# Substitutions in a minibinder against a carrier domain-containing protein

The target is a carrier domain-containing protein from Actinomycetes.

Target sequence: MSDHDHLHDHEHEHGEDEELPSGEKVRRAGHIVLDAVVASDLGGDDAEAAEAALELVFSHLLEIDAIELLLDEEAQEFELDISPLIGGTLLVVRRLVAELAARDGVDEEAVVMSVRAALDAAAAG

Starting binder, 66 residues: SFFIRFFFPEGLKDKEMSLEEQAKGLAKGFVDYLVANGMELSDKEYREMYADGYEFFLKILIYKNQ

Predicted complex (target, then binder):
């Protein structure tokens, strides 16, 4: 028995919604991460608006399969695959680090260290 | 690649499980996997992570069943 009974076995769908190539998923995930940054800023102090914006971001990640939950019923195992989300996030972060380093005339490592300090300061607050 | 494989603590052979029941099993299996792989959690932290995991998996299941 296919484990898809709880998620419905929709193989009768005639090839509709084929999976995106891995590199395309990574690229689109990077854009959605940027959407999250913009959405969080537009929410300002309105917690409900910020939460709604992040919910939409989550839905977009699901839509492109950047977050996948796969079930192997025979092994009674689940596989959570967020590789496109991680890859897209890294692309964005690497680009930002490079751009800031170039603008400030410092090594990328100095930029990374500055961000680490900011993260540690926020956690102390 | 960032793949996590974890056991579903309740059997998935029961085709009548609601999405909520499925999400609970997934959340427990996932958090138990993290603990088994070195995450140290107090009882309070475990319950909080389980609750977060429940909401996470429920949203995935609801989306896939639209």

The target site spans helices, strands and loops, mixing hydrophobic residues such as F58, L62, L69, F78 and L80 with acidic ones such as E55, E77 and E79. All structures and binding outcomes here are computed, and none is measured. Each variant is made from, and compared with, the best design so far, initially the starting binder.

## 1. Position 26

True or false: L to F at position 26 strengthens binding to the target.

Prediction: False; binding gets weaker. L26, in the binder's first helix, rests against target L69 and F78. The larger ring may crowd them, but this variant cannot be placed reliably on the target.

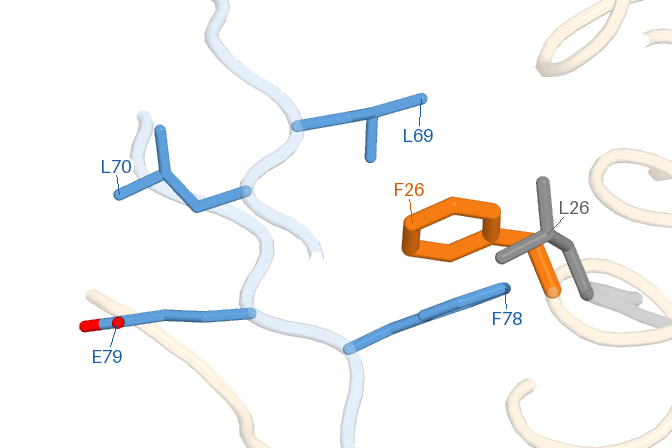
L to F at position 26, with the old side chain gray, the new one orange and target residues, including L69 and F78, blue. Throughout, dashed lines are the polar contacts of just the one model drawn; the discussion ignores those that don't recur across predictions.

## 2. Positions 22 and 26

Does Q to S at position 22, with L to F at position 26, raise, lower or preserve binding?

Prediction: Lowers it. Binder Q22 has no consistent target contact to lose, and the complex is again uncertain. Serine does not rescue the replacement of L26.

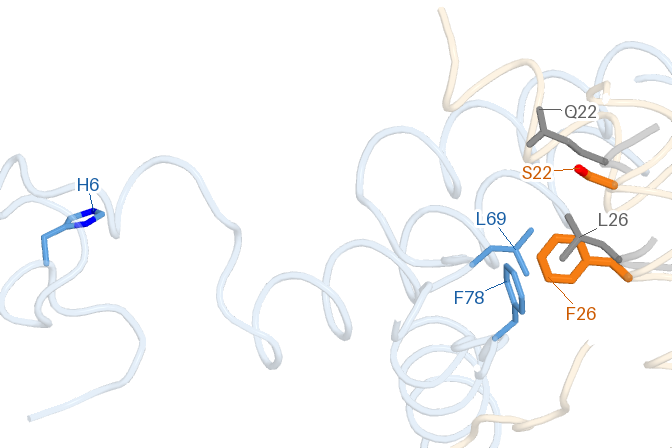
Q to S at position 22 and L to F at position 26, with target H6, L69 and F78.

## 3. Position 64

How does K to H at position 64 change binding?

Prediction: It erodes binding. K64, in the binder's second helix, makes no lasting contact with the target, and the variant has no reliable placement, so contacts leave the loss unexplained.

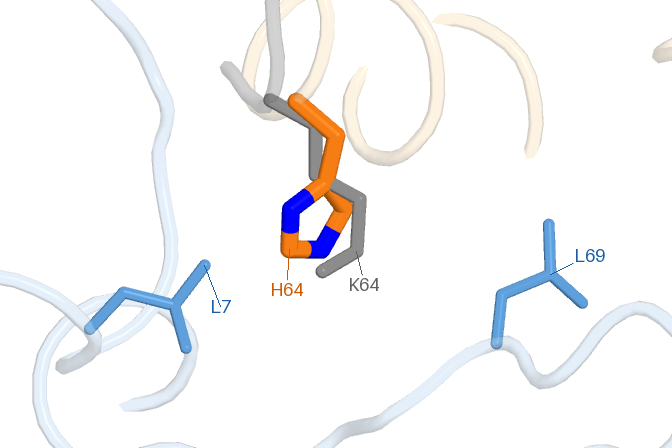
K to H at position 64, with target L7 and L69.

## 4. Position 14

True or false: D to P at position 14 strengthens binding.

Prediction: True, binding improves. Aspartate in this binder loop has no stable target partner, whereas proline lies against target L71 and F78. Binder K15 also gains contact with target L71 and a salt bridge to E73. Proline may stiffen the loop while supplying a nonpolar surface. P14 is carried forward.

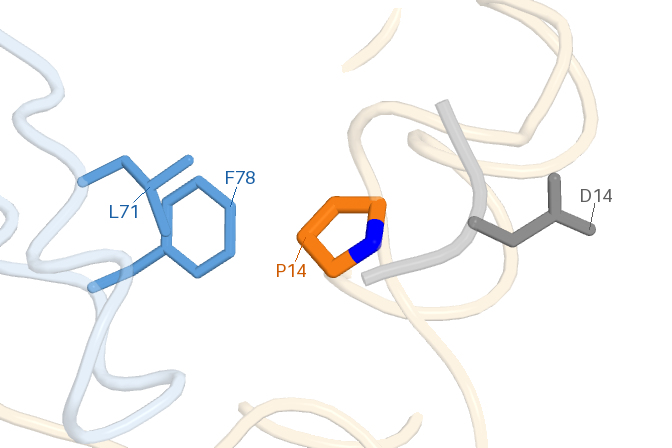
D to P at position 14, with target L71 and F78 and the old binder overlaid on the new pose.

## 5. Position 6

Does F to P at position 6 raise, lower or preserve binding?

Prediction: Roughly preserves it. Proline still touches target F78 but loses the backbone hydrogen bond to it. The binder shifts: its F2 trades hydrogen bonds with target I82 and S83 for one with L80, and its S1 bonds to target E79. These changes may offset each other. F6 stays.

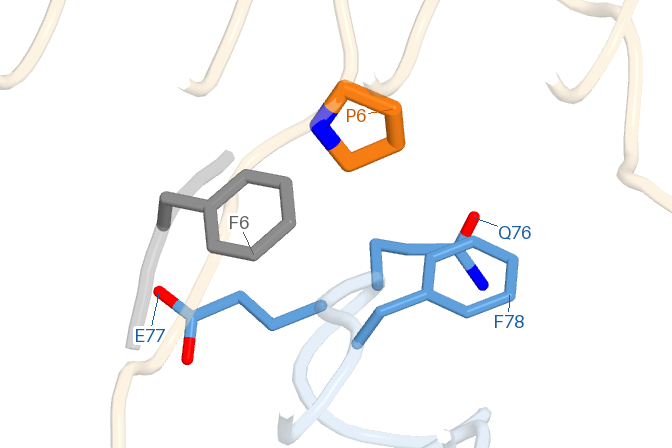
F to P at position 6, with target Q76, E77 and F78 and the old binder overlaid on the new pose.

## 6. Positions 2 and 4

How do F to R at position 2 and I to Y at position 4 change binding?

Prediction: They erode it severely. Binder F2 lies against target I82, S83 and I86, and backbone hydrogen bonds tie F2 and I4 to target I82 and L80, respectively. Their replacements only graze the target. This segment seems to lose its anchoring, though neither substitution can be blamed alone.

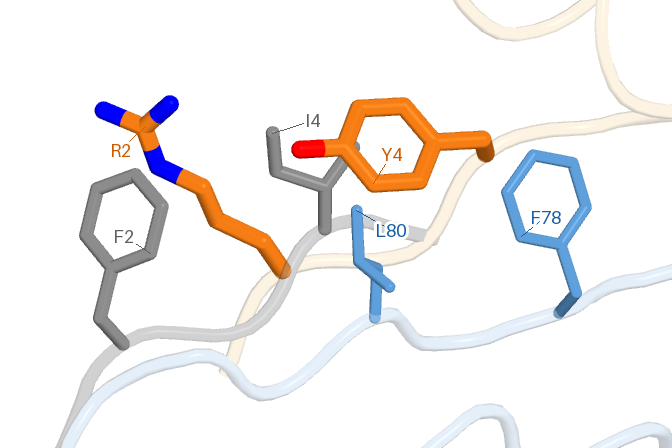
F to R at position 2 and I to Y at position 4, with target F78 and L80 and the old binder overlaid on the new pose.

## 7. Positions 3 and 26

True or false: F to D at position 3, with L to A at position 26, strengthens binding.

Prediction: False; binding gets weaker. Binder F3 touches target E79 and D81, and aspartate brings a negative charge close to E79. Alanine at 26 still reaches target F78 but no longer L69. Repulsion, lost packing or both could be responsible.

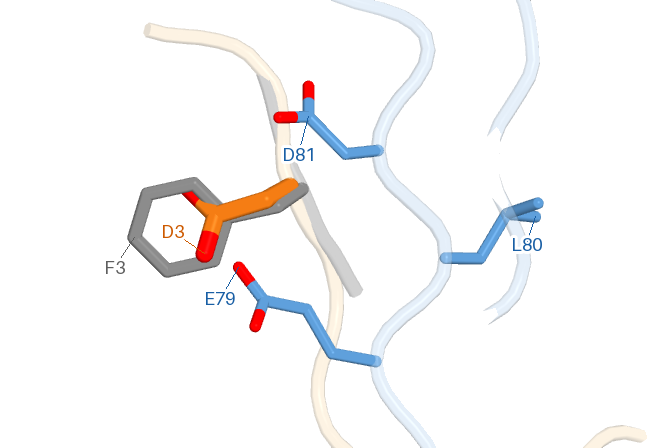
F to D at position 3, with target E79, L80 and D81.

## 8. Position 63

Does Y to Q at position 63 raise, lower or preserve binding?

Prediction: Lowers it. Y63, in the binder's second helix, meets target L62 and E63. Glutamine keeps only L62, and binder I60 loses contact with target I67. The broad ring probably covers this target helix better.

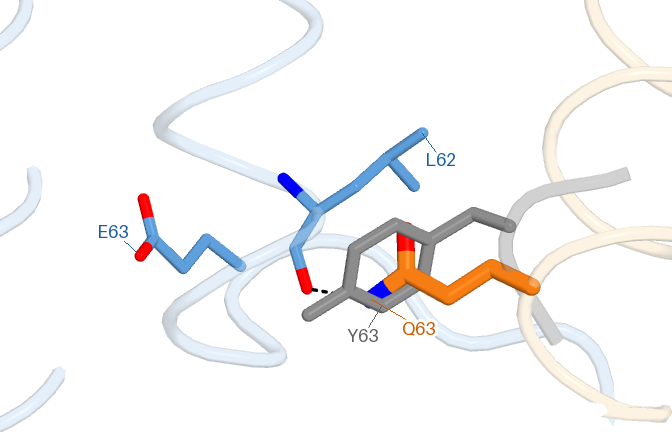
Y to Q at position 63, with target L62 and E63.

## 9. Position 7

How does F to K at position 7 change binding?

Prediction: It boosts binding. Both side chains sit against target E77, so the contacts alone show no cause. A positive charge plausibly suits this acidic neighbour better than a nonpolar ring does. K7 joins P14 in the best design so far.

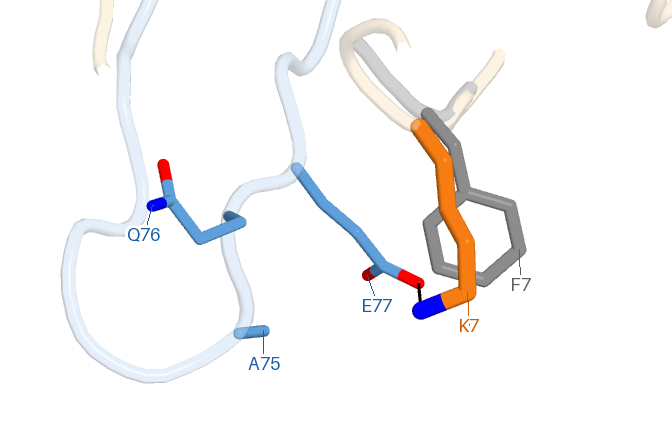
F to K at position 7, with target A75, Q76 and E77.

## 10. Position 7

True or false: K to E at position 7 strengthens binding.

Prediction: False; binding gets weaker. Glutamate still touches target E77 but puts like charges together, and binder K15 loses contact with target L71. This supports a preference for positive charge at position 7.

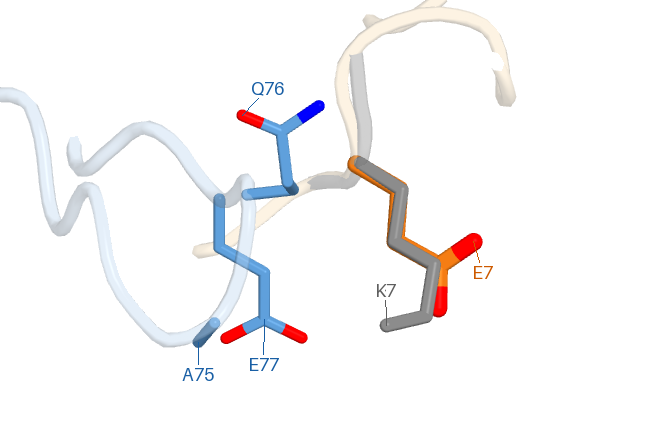
K to E at position 7, with target A75, Q76 and E77.

## 11. Positions 6 and 14

Does F to L at position 6, with P to D at position 14, raise, lower or preserve binding?

Prediction: Lowers it sharply. Leucine keeps the backbone bond to target F78 but loses the packing against it. Aspartate gives up proline's contacts with target L71 and F78, and binder K15 loses its salt bridge to target E73. Variant 4 suggests that removing proline contributes; leucine's share is unknown.

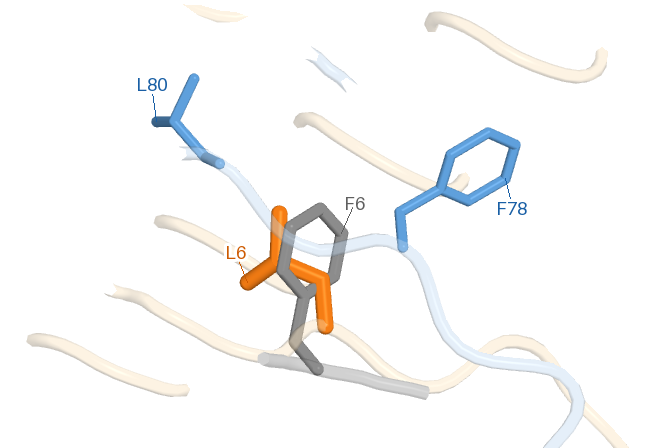
F to L at position 6, with target F78 and L80.

## 12. Position 2

How does F to Y at position 2 change binding?

Prediction: It leaves binding about as is. Tyrosine retains the backbone hydrogen bonds and the contacts with target I82, S83 and I86, suggesting that either aromatic ring serves. F2 stays.

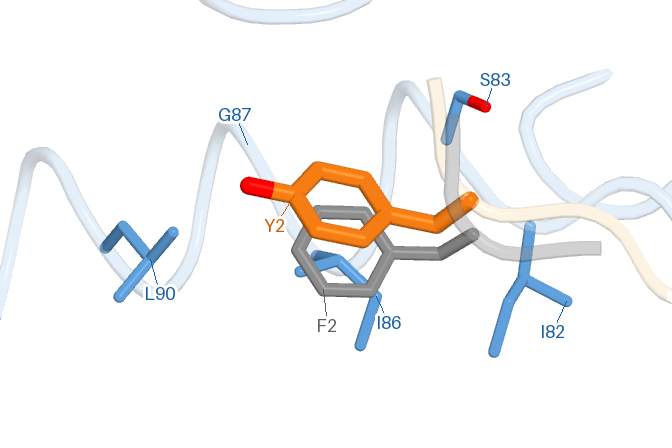
F to Y at position 2, with target I82, S83 and I86.

## 13. Positions 7 and 59

True or false: K to P at position 7, with K to L at position 59, strengthens binding.

Prediction: False; binding gets much weaker. Proline only brushes target E77, where lysine rested. Leucine, in the binder's second helix, keeps contact with target F58 but cannot form K59's salt bridge to target E55. Both substitutions remove positive charge near acidic residues, a likely cost, but their effects cannot be separated.

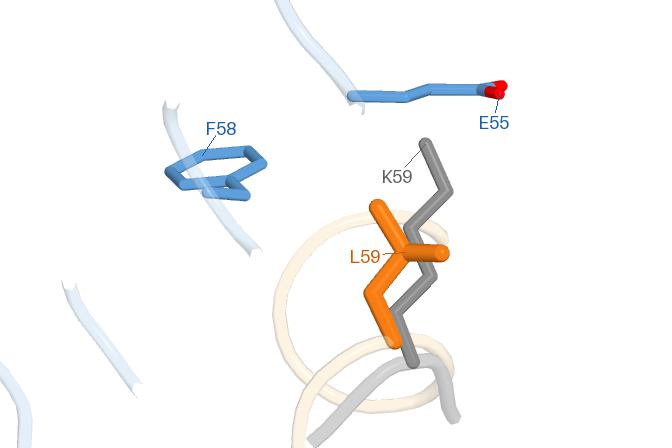
K to L at position 59, with target E55 and F58.

## 14. Position 5

Does R to Y at position 5 raise, lower or preserve binding?

Prediction: Lowers it. Binder R5 forms salt bridges with target D72, E77 and E79. Tyrosine merely leans on E79, so lost charge pairing is the likely cause.

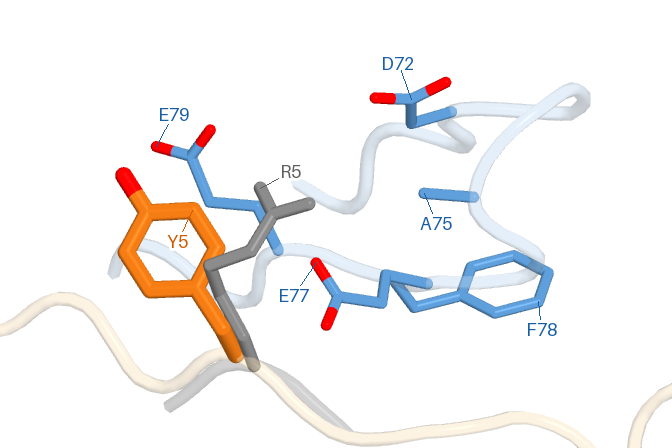
R to Y at position 5, with target D72, E77 and E79.

## 15. Position 4

How does I to K at position 4 change binding?

Prediction: It erodes binding. The backbone bond to target L80 survives, but other contacts rearrange, and binder R5 loses its salt bridge to target D72. A charged side chain may sit poorly beside the hydrophobic L80.

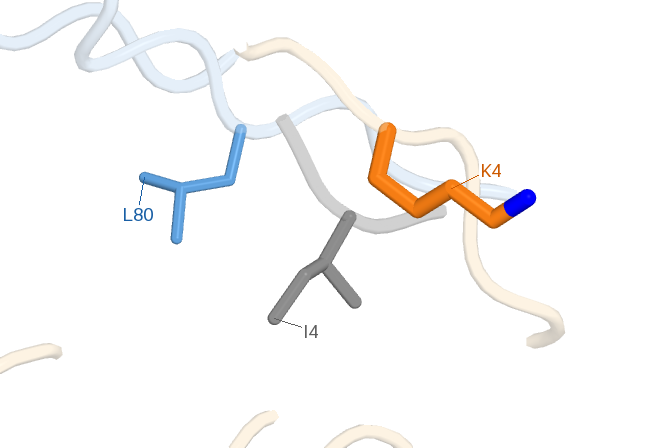
I to K at position 4, with target L80.

## 16. Position 6

True or false: F to S at position 6 strengthens binding.

Prediction: False; binding is essentially unchanged. Serine keeps both the backbone bond and the contact with target F78, so a large ring appears dispensable here. The substitution is not carried forward.

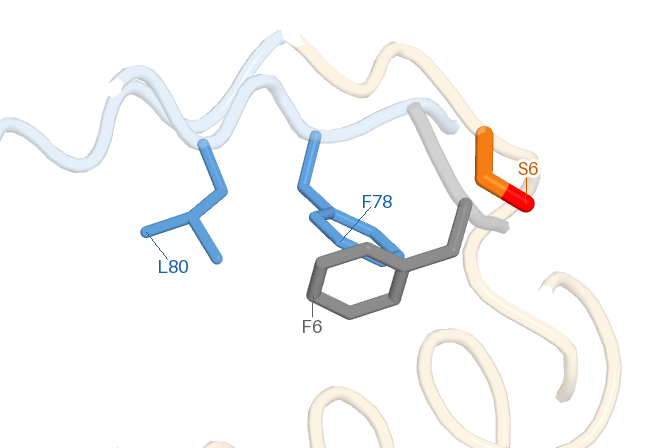
F to S at position 6, with target F78 and L80.

## 17. Positions 3 and 6

Does F to I at position 3, with F to P at position 6, raise, lower or preserve binding?

Prediction: Raises it. Isoleucine retains the contacts with target E79 and D81, and proline this time keeps the backbone bond to target F78. Binder I4 gains packing against target L80, and binder F8 against target L71 and D72, though some other contacts lapse. The pair may favor an extended backbone along the target strand. Proline alone changes little in variant 5 and isoleucine is never tested alone, so neither takes sole credit. Both are kept.

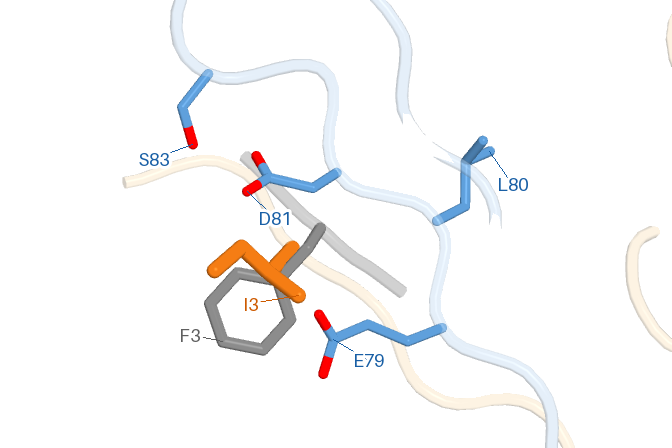
F to I at position 3, with target E79, L80, D81 and S83.

## What this target wants

Variant 17 is the best design overall, carrying I3, P6, K7 and P14. Its modelled interface is confident, and it is predicted to bind far better than the start.

Final sequence: SFIIRPKFPEGLKPKEMSLEEQAKGLAKGFVDYLVANGMELSDKEYREMYADGYEFFLKILIYKNQ

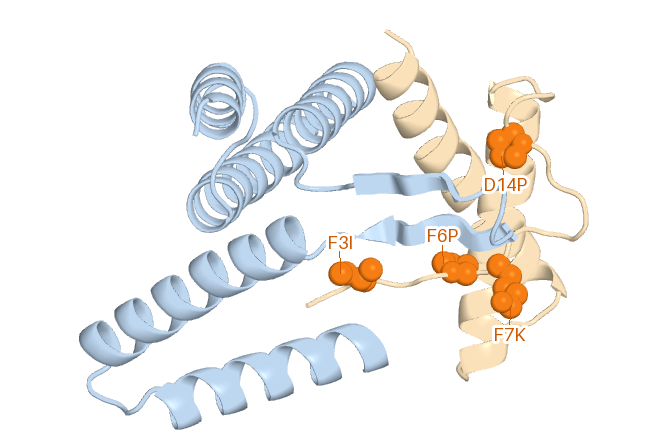
The final complex, with the target pale blue, the binder pale orange and side chains that differ from the start as orange spheres.

The predictions favor a binder whose positions 2, 4, 6 and 8 form backbone hydrogen bonds with target I82, L80, F78 and Q76. Along this binder segment, they favor an aromatic residue at 2, isoleucine at 4, and positive charges at 5 and 7 facing target E79 and E77. Position 6 tolerates phenylalanine, serine or proline, and does best as proline paired with isoleucine at 3.

Elsewhere on the binder, they favor proline at 14 against target L71, leucine at 26 against target F78 and tyrosine at 63 over target L62 and E63. Lysine at 59 pairs with target E55, though its value is not isolated. Binder F30, F56, F57 and I60, never varied, supply further hydrophobic contacts.

The predictions argue against acidic residues at binder positions 7 and 14, and possibly 3. They also disfavor lysine at 4, tyrosine at 5, phenylalanine at 26, glutamine at 63 and, for reasons the contacts do not reveal, histidine at 64.